The target was a DUF960 domain-containing protein from Brevibacillus: MEARKMFSTDRYVTRGVNEVVPIELQRMLWSILEKRQVRGDQLDHLQIFELSAEWVDGEPLQKVLNRQEQPFHEEVIYVDHTENLAIGVTVWIIDSGTYSTALLPEEY

The starting binder was a 116-residue nanobody: QLQLVESGGGLVQAGGSMRLSCAASGTEHYYVMGWHRQAPGKQRELVAKILDSYQNYDDSVKGRFTISRDNTKNTVYLQMNSLKVEDTAVYYCAAWLPLREPPDYWGQGTQVTVSS

Computed backbone of the complex, before any changes:
């Protein structure tokens, strides 16, 4: 199985994502995919990020669930030291072949 | 280059059913696929679209029409049930890159006529 370099083309973000996801968290979403690419994962064209909080000792911790359909993959990432949480938000990142875009599911 | 070939149109009585097919061939880009329709004297309107397992419908067809995809055949289907006279239109298969409008590629269109 050959891992292909994906999500490295021109990167775009919709106004919808910018309005609800802090910039540092947006950068983390791309970084998650970059790390998976480097370790040799086979990436699907559609990457799904479910953003939520997990409460630890009464304090919210940013939780990111990254999943894809083909091949099936699901991974939870916790983000330390974030001041601005995104909770109850789903973000899609799609590699279209010539560019990649972060968008809200309803915006496709 | 992406090519889209529609089939399945024709004449049907109100309350009937019809299935449209769209076979896609060509380039490796990752496309949204869907169906638009254009009634006489009206603007072309989106009916349904599909990306992987995610589907969206115009409100006028929700519950009556179903879009589906067969990845092994690179084919998209529109199952139309409980057809109404106002569904009469030329139906176009379309494909576009996500967030792009208007669609980048269109089929030739297939006439659907619903008689009362």
């Amino acid at each position: 199985m050959e891992a292909r370099k994906m999500f490295s083309t021109d990167r775009y973000v919709t106004r919808g994502v910018n309005e609800v996801v802090p910039i540092e968290l947006q950068r983390m979403l791309w970084s998650i995919l970059e790390k998976r690419q480097v370790r040799g994962d086979q990436l699907d064209h559609l990457q799904i990020f479910e953003l939520s909080a997990e409460w630890v000792d009464g304090e919210p911790l940013q939780k990111v669930l990254n999943r894809q359909e083909q091949p099936f993959h699901e991974e939870v990432i916790y983000v330390d030291h974030t001041e601005n949480l995104a909770i109850g938000v789903t973000v899609w990142i799609i590699d279209s072949g010539t560019y990649s875009t972060a968008l809200l599911p309803e915006e496709y | 280059q992406l090519q889209l070939v529609e089939s399945g149109g024709g004449l049907v009585q109100a309350g009937g059913s019809m299935r449209l097919s769209c076979a896609a061939s060509g380039t490796e880009h990752y496309y949204v696929m869907g169906w638009h329709r254009q009634a006489p004297g009206k603007q072309r309107e989106l009916v349904a679209k599909i990306l992987d397992s995610y589907q969206n419908y115009d409100d006028s067809v929700k519950g009556r029409f179903t879009i589906s995809r067969d990845n092994t055949k690179n084919t998209v289907y529109l199952q139309m049930n409980s057809l109404k006279v106002e569904d009469t239109a030329v139906y176009y298969c379309a494909a576009w890159l996500p967030l792009r409008e208007p669609p980048d590629y269109w089929g030739q269109g297939t006439q659907v006529t619903v008689s009362s």

The site combined target strand residues, including Leu46, Ile48, Trp92, Ile94 and Leu103, with loop residues such as Asp44, His45, Glu69 and Tyr108. The nanobody met it with all three binding loops: CDR1 near His45, CDR2 around Trp92 and Tyr108, and CDR3 around Ile94 and Leu103. Numbering here is sequential along each chain and follows no antibody scheme.

Every structure and effect below was computed, not measured. Each step mutated the parent sequence, meaning the best binder up to that point, and was judged against it.

Step 1 combined Tyr54Ile and Gln55Ile in CDR2, and the predicted effect on binding was a large reduction. Tyr54 had rested against target Leu46, Ile48 and Trp92, with a backbone hydrogen bond to target Tyr108, which Gln55 only grazed. The variant had no reliable placement, so its contacts could not be read, but isoleucine plausibly covered this hydrophobic patch less well than a ring.

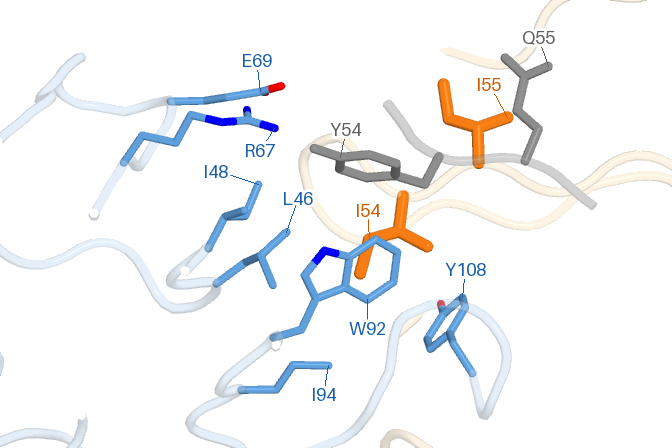
Tyr54Ile and Gln55Ile near target Leu46, Ile48 and Trp92, with old side chains gray, new ones orange and target residues blue. Each close-up shows one of several predicted models, with close polar atoms joined by dashes; the text goes by what most predictions agree on, which may be fewer bonds.

With His29Gly and Asn56Ser in step 2, the binder was predicted to bind more tightly. Position 29 in CDR1 lost its contact with target Gly97, and Ser56 only brushed target Tyr108, where asparagine had packed and hydrogen bonded. These losses did not explain the gain. Both mutations entered the parent sequence.

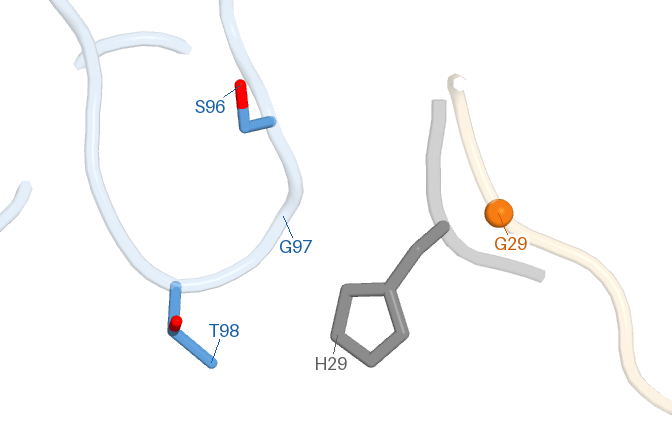
His29Gly beside target Ser96, Gly97 and Thr98.

For step 3, Asp52Pro with Gln55Pro, the bottom line was much poorer predicted binding. Asp52 had sat close to the like charges of target Asp44 and Glu69, yet the variant without it found no dependable pose. Proline restricts the backbone, so one or both mutations may have distorted CDR2.

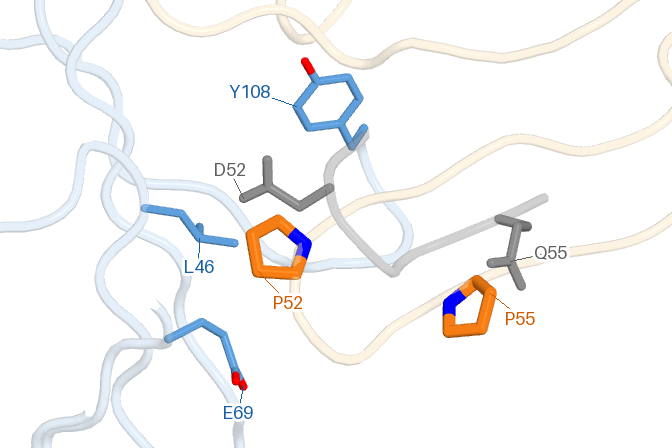
Asp52Pro and Gln55Pro with target Leu46, Glu69 and Tyr108.

Checked in silico, step 4's Tyr54Trp, Ser56Phe and Leu99Val looked like a major downgrade, with no trustworthy complex. Two larger rings may have crowded CDR2 near target Trp92 and Tyr108. In CDR3, valine also shortened a side chain that had reached target Thr14, Thr101, Leu103 and Glu107.

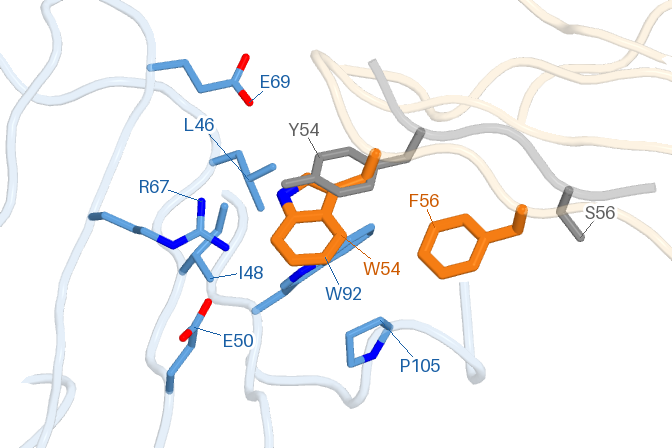
Tyr54Trp and Ser56Phe with target Leu46, Ile48 and Trp92.

The computed effect of Glu28Ile, Gly29Tyr and Gln55Pro in step 5 was an improvement, and all three were carried forward. Where glycine had made no steady contact, Tyr29 lay against target His45 and hydrogen bonded to its backbone and to target Asp44. Position 28 still made no lasting contact, and position 55 remained marginal. Elsewhere, binder Leu51 gained contact with target Trp92 and binder Asp52 with target His45, while binder Tyr30 left target Ile94. Tyr29 was the likeliest contributor, though it was not isolated. The tolerance of Pro55 also cast suspicion on Asp52Pro in step 3.

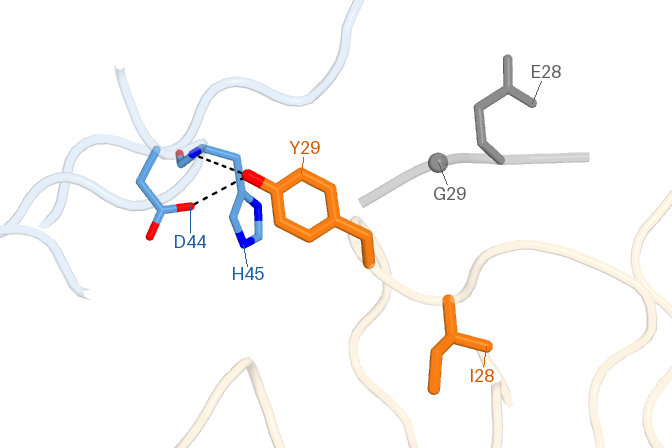
Gly29Tyr and Glu28Ile near target Asp44 and His45, with the old binder overlaid on the new pose.

With Asp52Thr, Tyr54Gly and Pro55Glu in step 6, modelled binding became far weaker and the pose uncertain. In the parent sequence, Tyr54 now hydrogen bonded to target Arg67 and Glu69 as well as covering the hydrophobic patch, and glycine had no side chain for either job. Asp52's hydrogen bond to target His45 was also at risk.

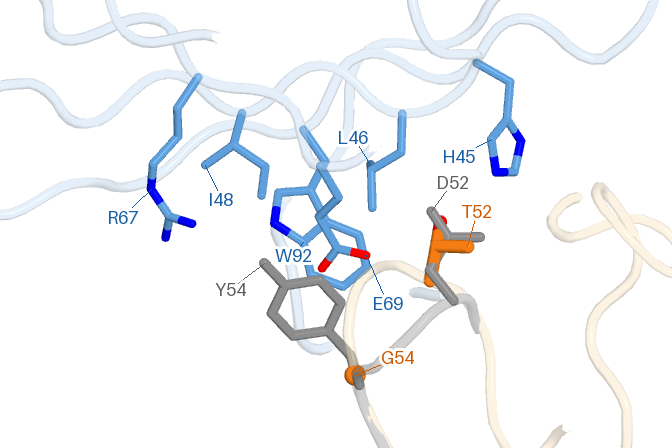
Tyr54Gly and Asp52Thr overlaid on the earlier pose, near target His45, Arg67, Glu69 and Trp92.

The verdict on step 7, Tyr29Phe with Leu97Lys, was much poorer predicted binding, without a credible pose. Phenylalanine lacks the hydroxyl that probably linked Tyr29 to target Asp44 and His45. However, lysine also added a charge where Leu97 had skimmed target Tyr99, so the hydroxyl alone could not be blamed.

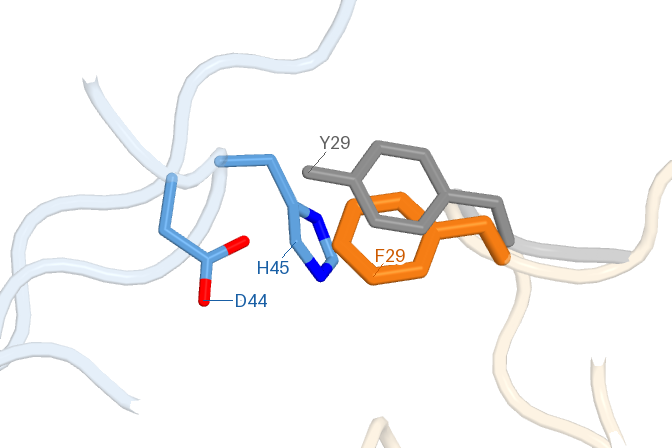
Tyr29Phe overlaid on the earlier pose, beside target Asp44 and His45.

In step 8, Tyr29Gly and Ser53Gly looked like a severe downgrade in silico, and the placement was unresolved. They removed the ring against target His45 and the serine that hydrogen bonded to target Glu69. An earlier parent sequence had managed with Gly29, which suggested that losing Ser53 added to the damage.

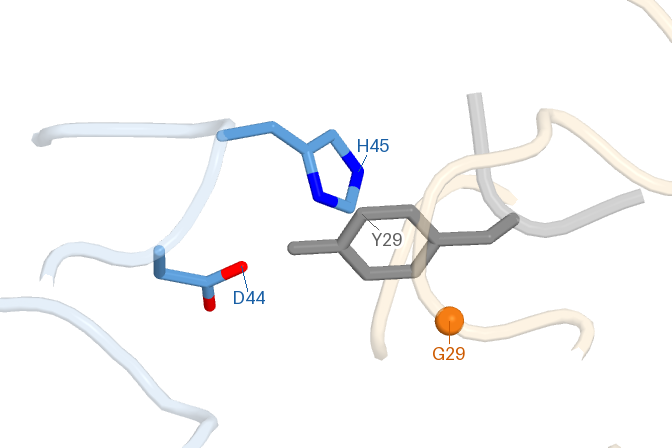
Tyr29Gly beside target Asp44 and His45.

Step 9 brought Tyr29Ser, Tyr30Gly and Asp52Pro, and predicted binding fell steeply. All three original residues had touched target His45, and Tyr30 had also hydrogen bonded to target Arg4. No firm pose emerged, perhaps because so much of the hold on His45 was altered at once, or because Pro52 strained CDR2.

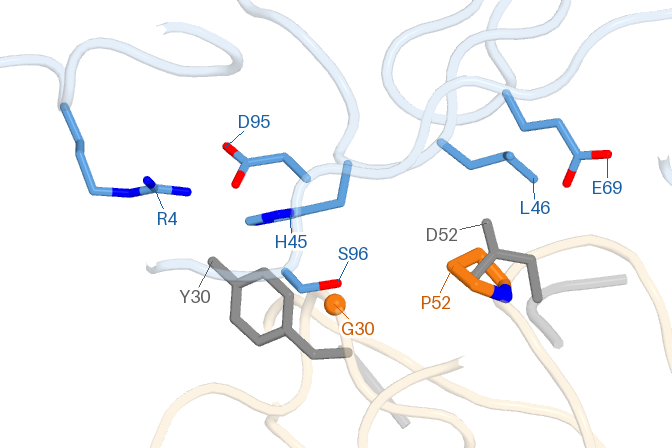
Asp52Pro and Tyr30Gly with target Arg4, His45 and Glu69.

With Tyr29Asn and Ile50Phe in step 10, the binder was expected to bind far less tightly and could not be placed reliably. Asparagine can hydrogen bond but lacks tyrosine's reach and flat face. Ile50 had hardly met target Tyr108, so a bulky ring there may instead have disturbed the nanobody's own packing.

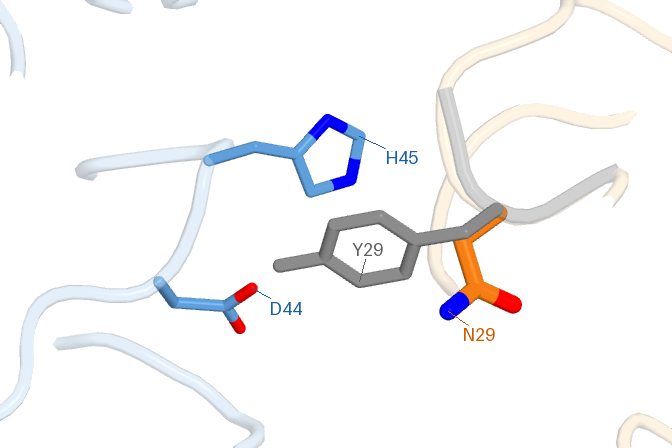
Tyr29Asn overlaid on the earlier pose, beside target Asp44 and His45.

The bottom line on step 11, Tyr30Gly with Ser56Leu, was improved predicted binding, and both joined the parent sequence. Leu56 settled against target Tyr108, which serine had only brushed, and a nonpolar side chain plausibly suited that aromatic ring. Gly30 gave up the hydrogen bond to target Arg4 and most contact with His45. Binder Tyr54 and Leu99 also stopped packing against target Glu69 and Glu107, respectively. Tyr30 was evidently dispensable here, although either mutation could have supplied the gain.

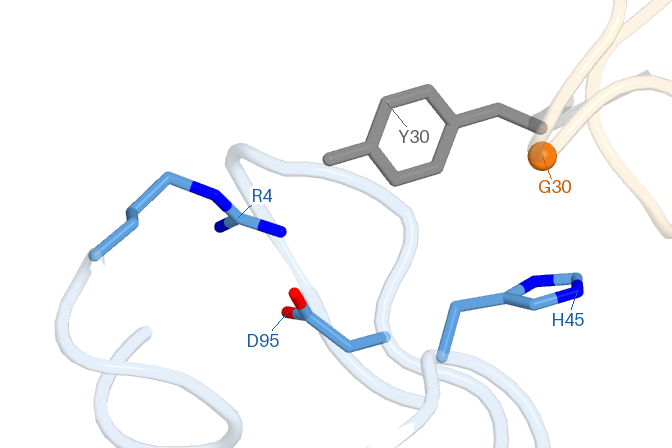
Tyr30Gly with target Arg4, His45 and Asp95.

Checked computationally, Lys49Asp, Asp52Glu and Leu99Glu in step 12 looked like a large downgrade, leaving no convincing complex. Lys49 had lain against target Tyr108 and hydrogen bonded to its backbone, while Leu99 had touched target Thr101, Leu103 and Tyr108. Extra negative charge probably suited neither that largely nonpolar surface nor a site already bearing acidic residues.

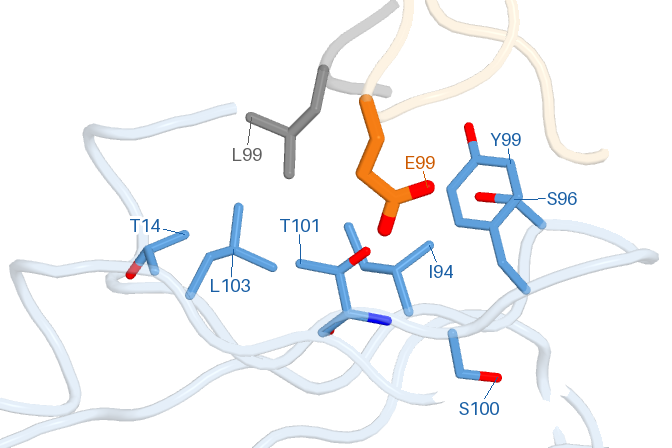
Leu99Glu overlaid on the earlier pose, near target Thr14, Thr101 and Leu103.

The modelled effect of Tyr54Asn, Pro98Leu and Arg100Trp in step 13 was a sharp reduction in binding, with no settled pose. Asparagine was probably too small and polar to replace Tyr54 on the hydrophobic patch. The other mutations replaced the CDR3 residues lying against target Ile94 and Tyr99.

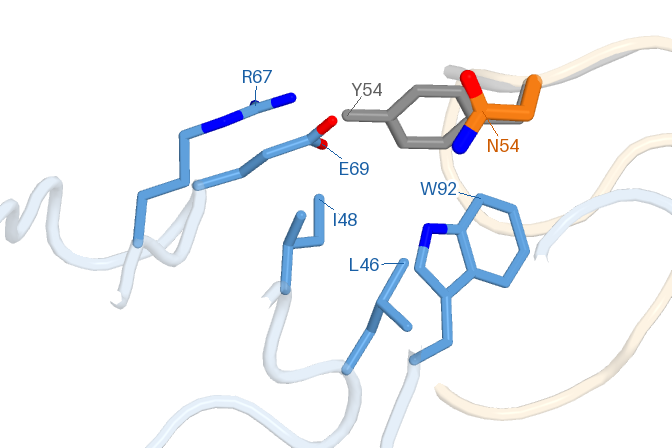
Tyr54Asn overlaid on the earlier pose, near target Leu46, Ile48 and Trp92.

With Tyr29Arg and Tyr54Lys in step 14, the binder was predicted to bind much less tightly, and its pose shifted. Position 29 left target Asp44 and His45 for Glu69 and Gln70. Lys54 kept contact with target Trp92 and the backbone bond to Tyr108, but lay toward Pro105 and Glu106, losing Leu46, Ile48 and the bonds to Arg67 and Glu69. Binder Asp52 also let go of target His45. New contacts from binder Leu51 and Asp52 apparently could not compensate.

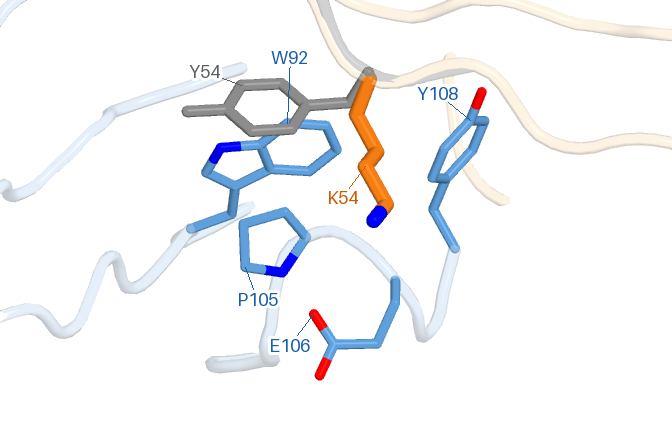
Tyr54Lys near target Trp92, Pro105, Glu106 and Tyr108, with the old binder overlaid on the new pose.

For Leu51Thr and Ser53Phe in step 15, the computed verdict was far poorer binding and a doubtful placement. Threonine offered less nonpolar surface where Leu51 had bridged target Trp92 and Tyr108, and the phenylalanine side chain could not reproduce Ser53's hydrogen bond to target Glu69.

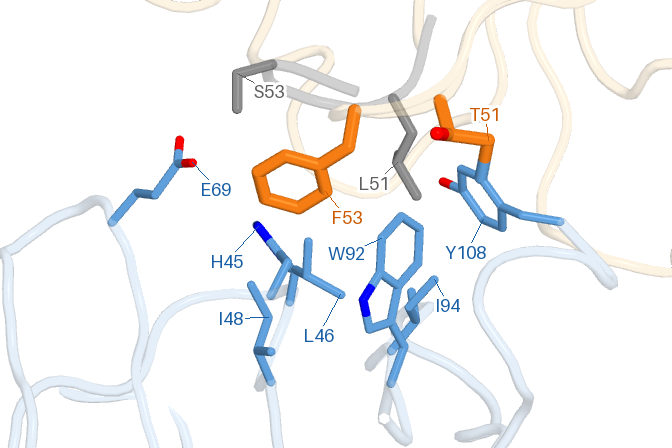
Leu51Thr and Ser53Phe with target Glu69, Trp92 and Tyr108.

Step 16, Asp52Pro with Leu56Thr, looked like a heavy downgrade in silico. It replaced the residues resting on target His45 and Tyr108, and no clear pose remained. Every variant carrying Pro52 had fared badly, consistent with a backbone problem, although each had other mutations too.

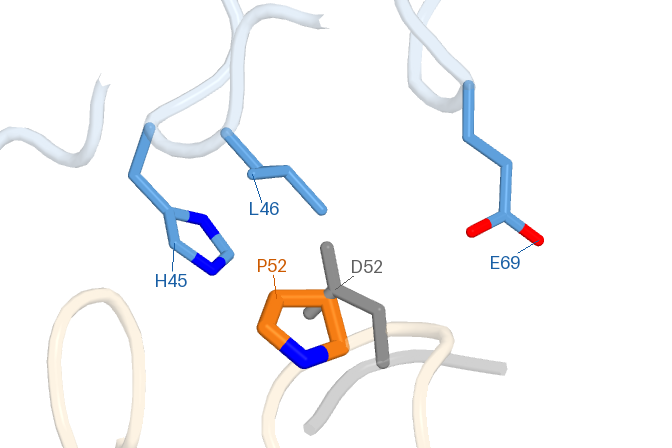
Asp52Pro with target His45, Leu46 and Glu69.

The predicted effect of Ser53Arg and Arg100Val in step 17 was a large reduction in binding. Position 53 exchanged its hydrogen bond to target Glu69 for a positive charge near target Arg67, suggesting repulsion. Meanwhile, Val100 scarcely reached target Tyr99, against which arginine had packed.

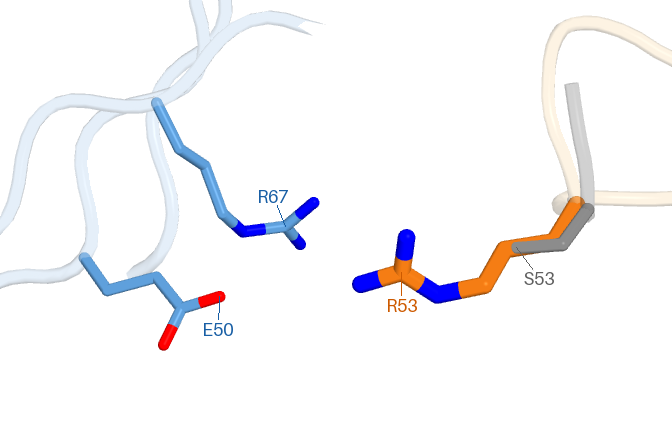
Ser53Arg near target Glu50 and Arg67, with the old binder overlaid on the new pose.

With Lys49Phe and Pro98Tyr in step 18, modelled binding was far weaker, and the interface was undetermined. Phenylalanine could not donate lysine's hydrogen bond to the backbone of target Tyr108. Tyrosine may also have been too large for proline's place against target Ile94.

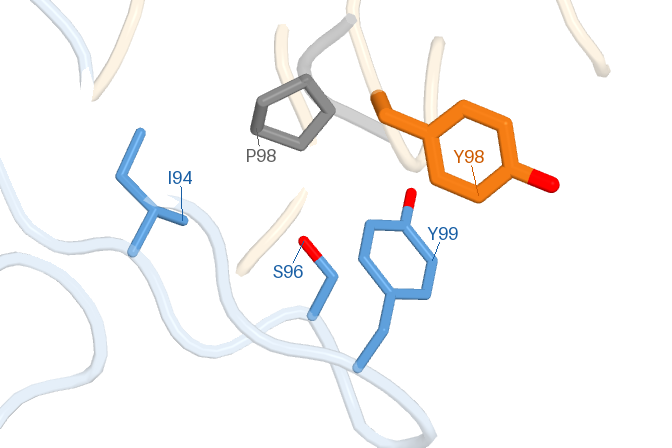
Pro98Tyr overlaid on the earlier pose, near target Ile94, Ser96 and Tyr99.

Step 19, Tyr54Met with Arg100Leu, came down to much poorer predicted binding, without a reliable pose. Methionine is hydrophobic but has neither a ring nor a hydroxyl for target Arg67 and Glu69. Nonpolar character alone may therefore have been insufficient, though changing Arg100 beside target Tyr99 could also have mattered.

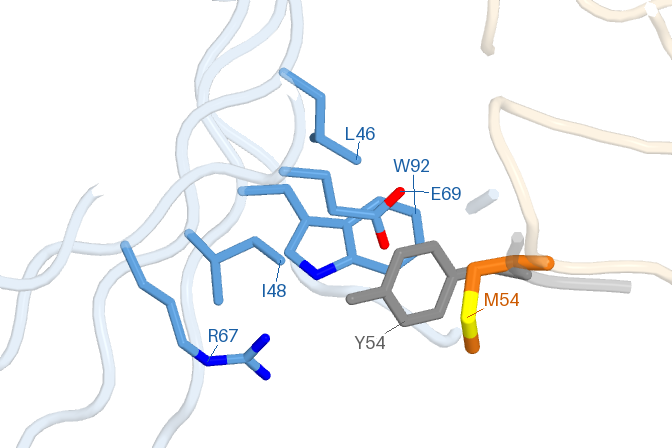
Tyr54Met with target Leu46, Ile48, Arg67, Glu69 and Trp92.

The best design was that of step 11, which ranked far above the start in predicted binding. It carried Glu28Ile, His29Tyr, Tyr30Gly, Gln55Pro and Asn56Leu: QLQLVESGGGLVQAGGSMRLSCAASGTIYGYVMGWHRQAPGKQRELVAKILDSYPLYDDSVKGRFTISRDNTKNTVYLQMNSLKVEDTAVYYCAAWLPLREPPDYWGQGTQVTVSS

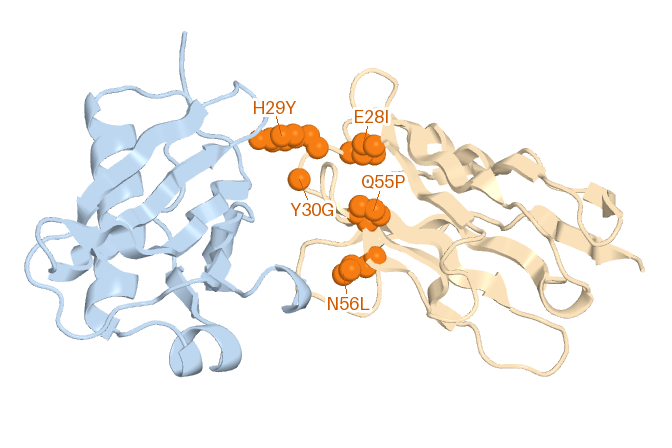
The whole final complex, with the target pale blue, the binder pale orange and side chains that differ from the start as orange spheres.

Overall, the predictions favored an interface centered on CDR2. Binder Tyr54 supplied a ring for target Leu46, Ile48 and Trp92 along with hydrogen bonds to Arg67 and Glu69, and every variant replacing it ranked far lower. Around target Tyr108, the favored binder residues were nonpolar Val32, Leu51 and Leu56, with Lys49 as a hydrogen bond donor. Binder Tyr29 and Asp52 held target His45, and small, polar Ser53 met target Glu69. In CDR3, compact Pro98, nonpolar Leu99 and long Arg100 covered target Ile94, Leu103 and Tyr99, respectively, while binder positions 28, 30 and 55 accepted change.

The predictions disfavored variants that gave up Tyr29 or Tyr54, put proline at 52, placed bulk or positive charge at 53, enlarged 98, or introduced acids at 49 and 99. Because the mutations always came in groups, these preferences remained inferences about the individual positions.